User: The target is an EthD domain-containing protein from Diatrypaceae.

Target sequence: MEVLTTLILAYPRGAEINLDYYVSSHLALALPPIKKAGLRRWRVTKDARAAPGGAAGDWEVVVLLEFDDLASIAALTAPGTEADRAAAAADLPNYSKLPPVKWVVEEVASGEVAA

Starting minibinder: GSEESRQLLKALTLFIIHYKNLLKWEKEATEEQKRPSVLPELEETKQEIIQTAQKLKESLERDRAAGIPPGASQ

Predicted complex (target, then binder):
Amino acid sequence: MEVLTTLILAYPRGAEINLDYYVSSHLALALPPIKKAGLRRWRVTKDARAAPGGAAGDWEVVVLLEFDDLASIAALTAPGTEADRAAAAADLPNYSKLPPVKWVVEEVASGEVAA
Amino acid sequence: GSEESRQLLKALTLFIIHYKNLLKWEKEATEEQKRPSVLPELEETKQEIIQTAQKLKESLERDRAAGIPPGASQ
């Protein structure tokens, strides 16, 4: 069984993300090469905040990209990927005023709640 | 030039554009817009530029050795 690995891109408060552009245009540019590297699932979330009913947190938008393992994430930077990565990076000012902070997490445990 | 050289040149150009934009954002920051540091992204982009430029140099040398003329854009 593979250990699922997630690349997290977190855009800080003040980024003023244009979510319509991000979902409709940026992802159309960025996802195809990421899918070829083994992307399993993607999610775009907004308004991270303290719970319950807490203040807005430091992150305006958090994007989660799920892969089978760390080797899949390493493939994103393999030789021959430079133009695709550069194009995605250079698209940033079309949807954000700040770059994301990026990190990787590995799943330790998961479970389904029975229906 | 070869497809490899064309793609590497495209990548280098775009990374340089991105780097310049990050520098502008860092210089235009104000006290009222305290933000996470962009220094990690700047350093990452700088390393991409250095590595891509070296790869492009090597690719162009292979093109010359193979008789592939340097070209403008496609």

All structures and binding outcomes here come from computation, not from measurement.

The first mutant carries Leu14Phe and Glu44Asp. The binder's Leu14 packs against target Ala86, Ala87 and Ala90, and its Glu44 forms a salt bridge with target Lys102. What would you expect this to do to binding?

Model: Probably weaken it greatly, and no reliable bound structure emerges. Phenylalanine may crowd the helical alanine patch, or the shorter aspartate may fall short of the lysine. The starting design remains the template, the best design so far.

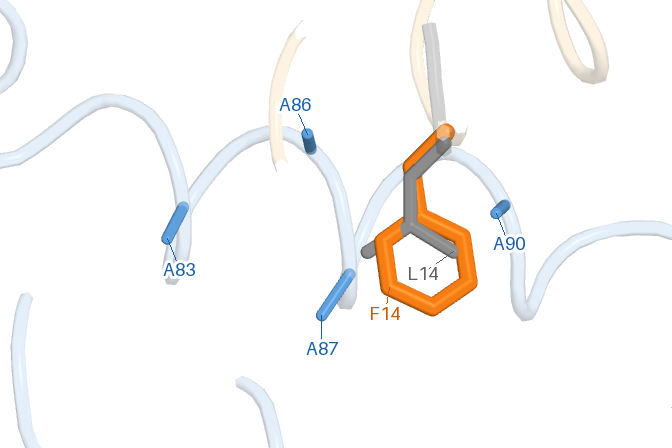
Leu14Phe near target Ala83, Ala86, Ala87 and Ala90, with the old side chain gray, the new one orange and target residues blue. The close-ups each come from a single predicted structure, whose polar contacts are dashed; the text goes by what most predictions agree on, which may be fewer bonds.

User: Binder Asn21 only grazes target Pro93. How does Asn21Lys affect the bound state?

Model: It is predicted to be destabilised. Lysine does pack against Pro93, so the contacts don't explain the loss.

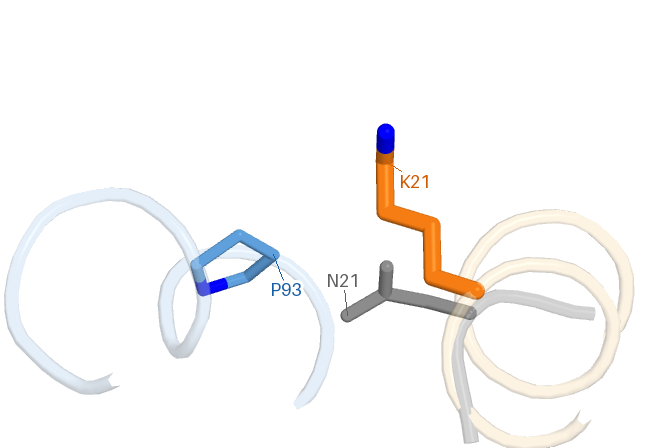
Asn21Lys beside target Pro93.

User: Glu48, on the binder's second helix, forms a salt bridge with target Arg85. Would Glu48His bind better or worse than the template?

Model: Far worse, by prediction. Histidine hardly reaches Arg85 and lacks a negative charge, so the lost salt bridge is the likely cause.

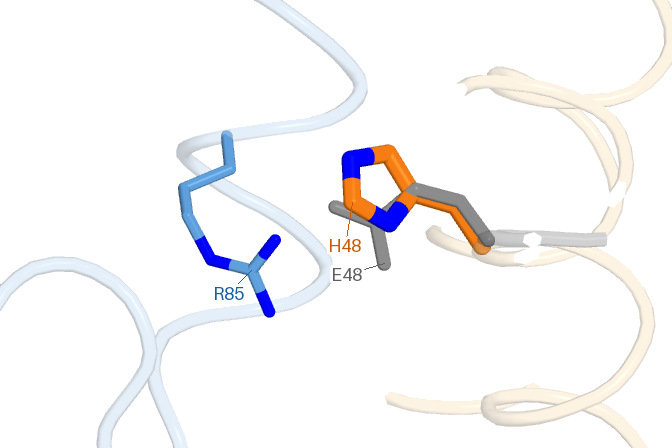
Glu48His beside target Arg85.

User: Phe15, on the binder's first helix, lies against target Arg85 and Ala86. What should Phe15Trp do to binding strength?

Model: Probably strengthen it. Tryptophan keeps both contacts and reaches target Ala89, so its broader ring may cover the helix better. Elsewhere, binder His18 gains target Ala90 and binder Ser37 engages target Pro99, while the binder's Gln7 and Pro36 lose contacts. This mutant becomes the template.

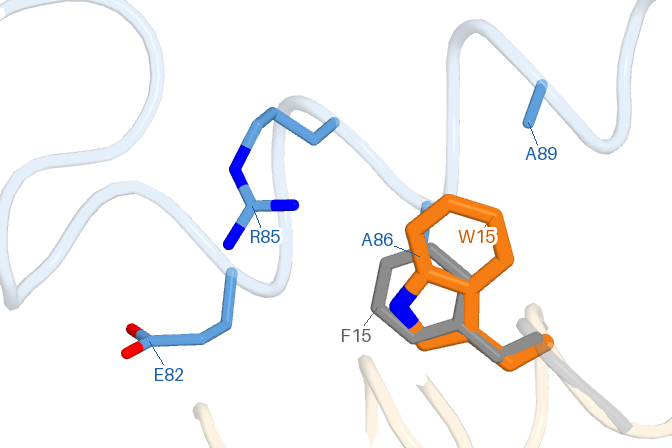
Phe15Trp with target Glu82, Arg85, Ala86 and Ala89.

User: Binder Glu28 has no lasting target contact, while Ser37 touches target Pro12 and Pro99 and hydrogen-bonds to the Pro99 backbone. What is the impact of Glu28Gly with Ser37Ala?

Model: The modelled complex is destabilised. Gly28 makes no steady contact either, and Ala37 keeps only the packing on Pro99. Losing the serine hydroxyl may be responsible, though two residues change at once.

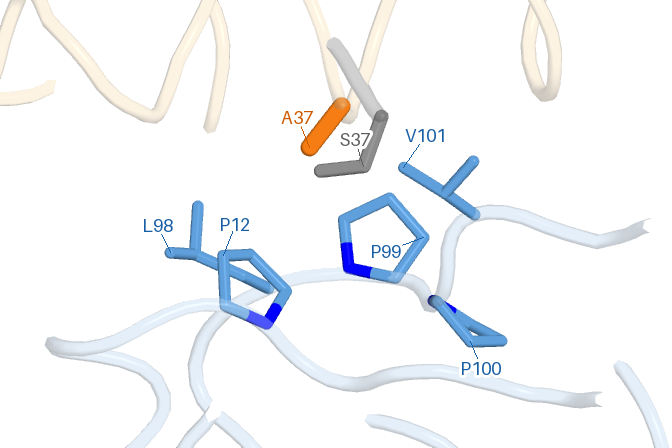
Ser37Ala among target Pro12, Leu98, Pro99, Pro100 and Val101.

User: Binder Gln33 brushes target Gly14 and Leu98, and Val38 rests on target Pro99. Is a mutant with Gln33Asp and Val38Met better or worse?

Model: Its predicted binding is much worse. Asp33 leaves the target, while Met38 stays on Pro99. Binder Arg35 and Pro36 gain contacts, but His18 loses target Ala90 and Leu92, and Trp25 loses target Leu98. The mutations may shift the binder at its first helix's expense. The template stays.

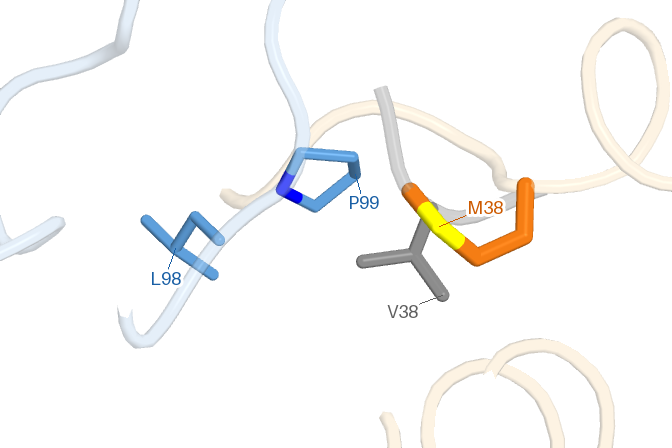
Val38Met beside target Leu98 and Pro99.

User: Binder Glu43 makes no steady contact with the target. Would you expect Glu43Asp to do anything?

Model: It probably weakens binding. Aspartate also stays clear of the target, and binder Pro36 even regains target Pro12, so contacts offer no explanation. Aspartate's poorer helix propensity might.

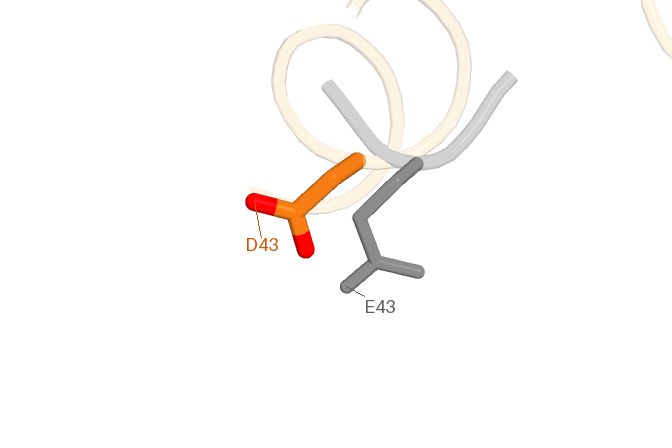
Glu43Asp, with no target residue close enough to draw.

User: Binder Lys10 packs against target Ala83, and Trp15 against target Arg85, Ala86 and Ala89. How do Lys10Ile and Trp15Phe together affect the bound state?

Model: It is strongly destabilised in the prediction. Ile10 scarcely touches Ala83, Phe15 gives up Ala89, and binder Ser37 loses its hold on target Pro99. Thinner coverage of the target helix may contribute, but the effect can't be divided between the mutations.

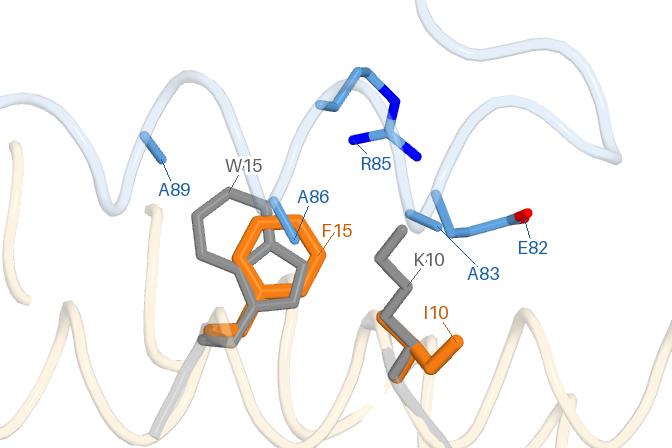
Trp15Phe and Lys10Ile near target Glu82, Ala83, Arg85, Ala86 and Ala89.

User: How does Ser37Ala alone compare with the template, where the serine touches target Pro12 and hydrogen-bonds to target Pro99?

Model: It is expected to bind worse. Alanine keeps the Pro99 packing but loses the hydrogen bond and Pro12, and binder His18 loses target Ala90. The hydroxyl seems useful in this template.

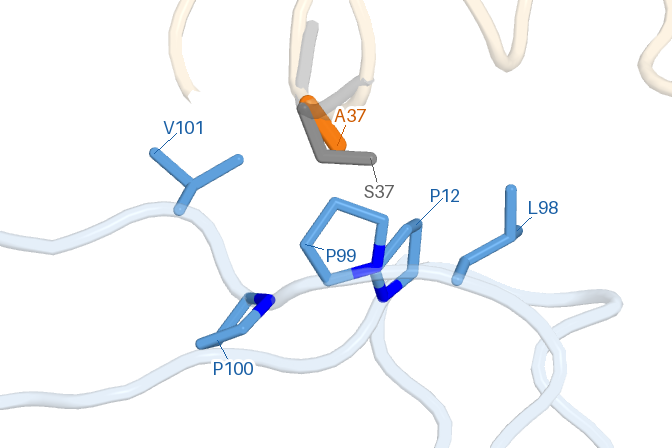
Ser37Ala with target Pro12, Leu98, Pro99, Pro100 and Val101.

User: Now take Trp25Met, Glu28Gly and Ser37Ala. Binder Trp25 lies on target Lys97 and Leu98, Glu28 has no steady partner, and Ser37 contacts target Pro12 and Pro99. What happens to binding?

Model: It probably strengthens. Met25 keeps both contacts and adds target Leu92 and Pro93, and binder Gln33 gains a hydrogen bond to the target's Arg13 backbone. Gly28 and Ala37 behave as before. That pair was unfavorable by itself, so the gain points to methionine, whose flexible chain may fit between helix and loop better than a rigid ring. All three mutations enter the template.

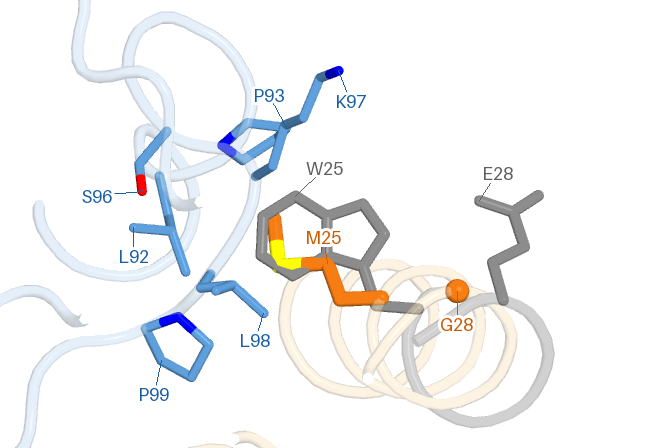
Trp25Met and Glu28Gly with target Leu92, Pro93, Ser96, Lys97, Leu98 and Pro99.

User: Binder Gln7 skims target Ala83, while Glu41 packs on target Pro99 and forms a salt bridge with target Lys102. What is the impact of Gln7Trp with Glu41Leu?

Model: The computed bound state is less stable. Trp7 meets target Gly80 and Leu41 touches target Pro99 and Pro100, but the salt bridge goes, as does binder His18's contact with target Leu92. The added nonpolar packing apparently doesn't compensate.

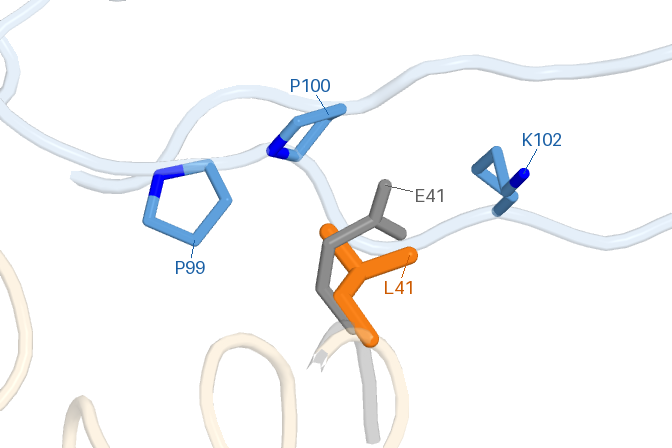
Glu41Leu near target Pro99, Pro100 and Lys102.

User: Binder Pro36 makes only glancing contact with target Val101, and Lys46 has no steady partner. Would Pro36Ile with Lys46Arg bind better or worse?

Model: Better, according to the prediction. Ile36 packs against target Trp59, while Arg46 stays off the interface. A branched hydrophobic side chain meeting an aromatic ring is the plausible source, although neither mutation is tested alone. Both join the template.

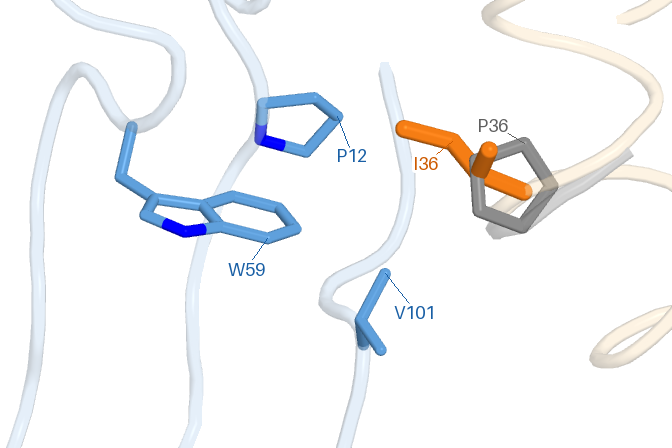
Pro36Ile with target Pro12, Trp59 and Val101.

User: Binder Leu14 covers target Ala86, Ala87 and Ala90, Ile17 grazes Ala90, and Glu44 pairs with target Lys102. What do you expect from Leu14Arg, Ile17Tyr and Glu44Lys?

Model: Probably weaker binding. Arg14 hydrogen-bonds to the target's Ala83 backbone but loses Ala90, which Tyr17 now packs against. Lys44 puts a positive charge beside Lys102, and binder Glu41 loses its salt bridge there too. Repulsion is a likely contributor, alongside lost packing by binder Lys10 and His18.

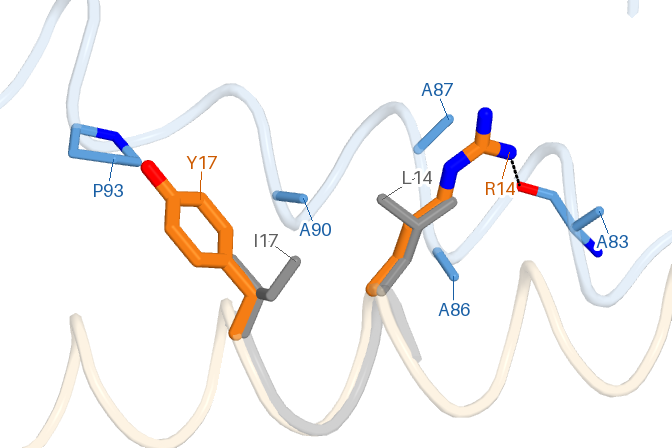
Leu14Arg and Ile17Tyr along target Ala83, Ala86, Ala87, Ala90 and Pro93.

User: Binder Asn21 now rests on target Pro93, and Leu22 on target Pro99. How do Asn21Arg and Leu22Asp affect the bound state?

Model: It is predicted to be severely destabilised, with no dependable placement of the binder. Both mutations bring charge against nonpolar proline rings, which is probably costly, but either could dominate.

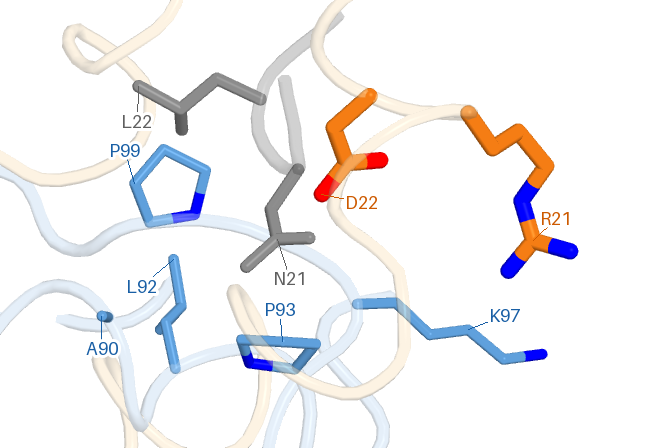
Asn21Arg and Leu22Asp laid onto the template's pose, near target Ala90, Leu92, Pro93, Lys97 and Pro99.

User: Binder Trp15 spans target Arg85, Ala86 and Ala89, while Pro70 sits in a loop with no steady target contact. Is Trp15Phe with Pro70Ala better or worse?

Model: Neither; predicted binding is about the same. Phe15 keeps only Ala86, Ala70 stays free, and binder His18 loses target Ala90. The contacts don't explain this tolerance, though tryptophan may matter less in this template, which is kept.

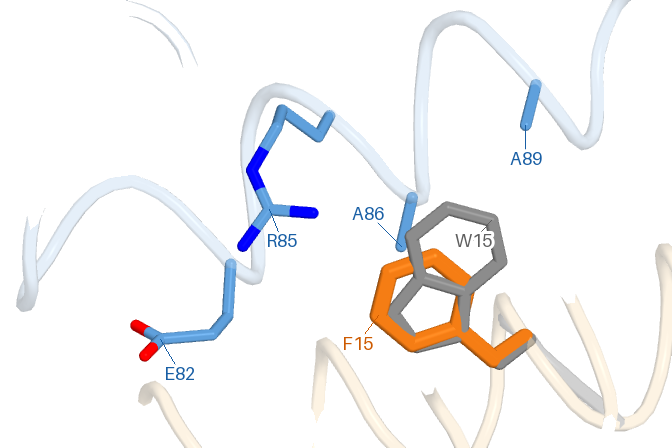
Trp15Phe with target Glu82, Arg85, Ala86 and Ala89.

User: What would Leu14Gly with Glu41Ile do? Binder Leu14 covers the target's three alanines, and Glu41 contacts target Pro99 and Lys102.

Model: Probably weaken binding. Gly14 hardly touches target Ala86 and Ala90, Ile41 keeps Pro99 without the salt bridge, and binder His18 loses Ala90. Glycine likely leaves the alanine patch uncovered and may loosen the binder's helix, though its effect isn't isolated.

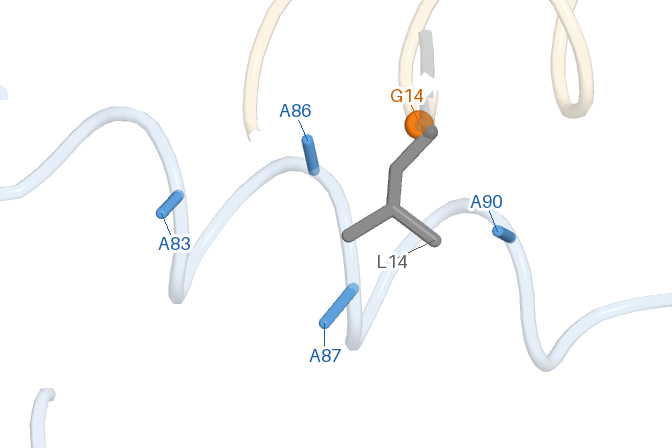
Leu14Gly opposite target Ala83, Ala86, Ala87 and Ala90.

User: Consider Trp15Phe, Asn21Ser and Glu41Asn. Binder Trp15 touches target Arg85, Ala86 and Ala89, Asn21 touches target Pro93, and Glu41 touches target Pro99 and Lys102. What is the impact on the bound state?

Model: It is essentially unaltered in the model. Phe15 loses Ala89, Ser21 keeps Pro93, and binder Lys10 loses target Ala83. Asn41 stays on Pro99 and trades the salt bridge for a hydrogen bond to the target's Pro100 backbone, which may compensate. The template stays.

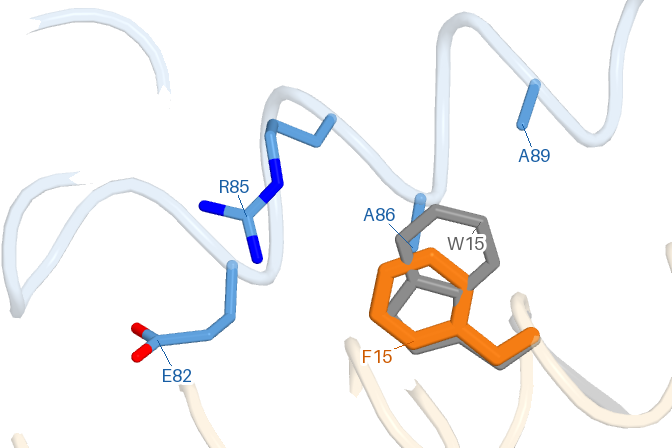
Trp15Phe beside target Glu82, Arg85, Ala86 and Ala89.

User: Which design is best overall, and what does this target want from a binder?

Model: The best carries Phe15Trp, Trp25Met, Glu28Gly, Pro36Ile, Ser37Ala and Lys46Arg. It is predicted to bind far better than the starting design, with a confidently modelled interface.

Final sequence: GSEESRQLLKALTLWIIHYKNLLKMEKGATEEQKRIAVLPELEETRQEIIQTAQKLKESLERDRAAGIPPGASQ

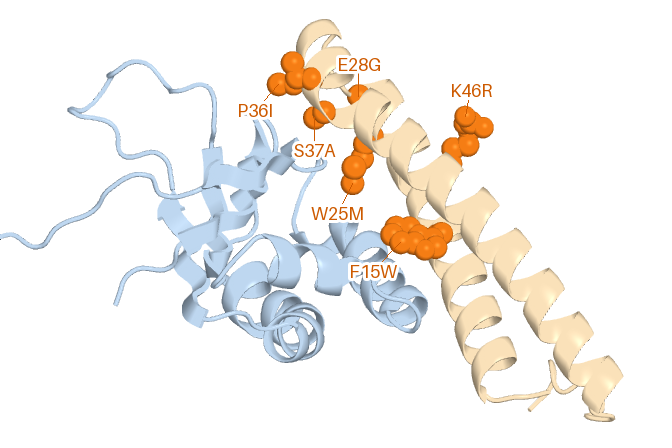
The final complex, with the target pale blue, the binder pale orange and side chains that differ from the start as orange spheres.

The predictions favor close coverage of the target's alanine-rich helix by binder Ala11, Leu14, an aromatic residue at 15 and His18, which hydrogen-bonds to the target's Ala89 backbone. Tryptophan at 15 helps early, though phenylalanine is tolerated in later combinations. Around the target's Leu92 to Pro99 stretch, they favor flexible methionine at binder position 25, nonpolar Leu22 and Val38, and a small polar residue at 21. Isoleucine at 36 appears to suit target Trp59.

They also favor charge pairing: binder Glu48 with target Arg85, Glu44 with target Lys102, and Lys55 with target Glu82, although that last pair is untested. Binder position 41 seems to prefer a polar partner for Lys102 or the nearby backbone.

The changes to avoid on their single-mutation predictions are histidine at 48, lysine at 21, aspartate at 43 and, at least alongside Trp25, alanine at 37. Replacing Leu14 or Lys10, putting charge at 22, placing leucine or isoleucine at 41, and setting a positive charge against target Lys102 also look unfavorable, though these appear only in combination with other mutations.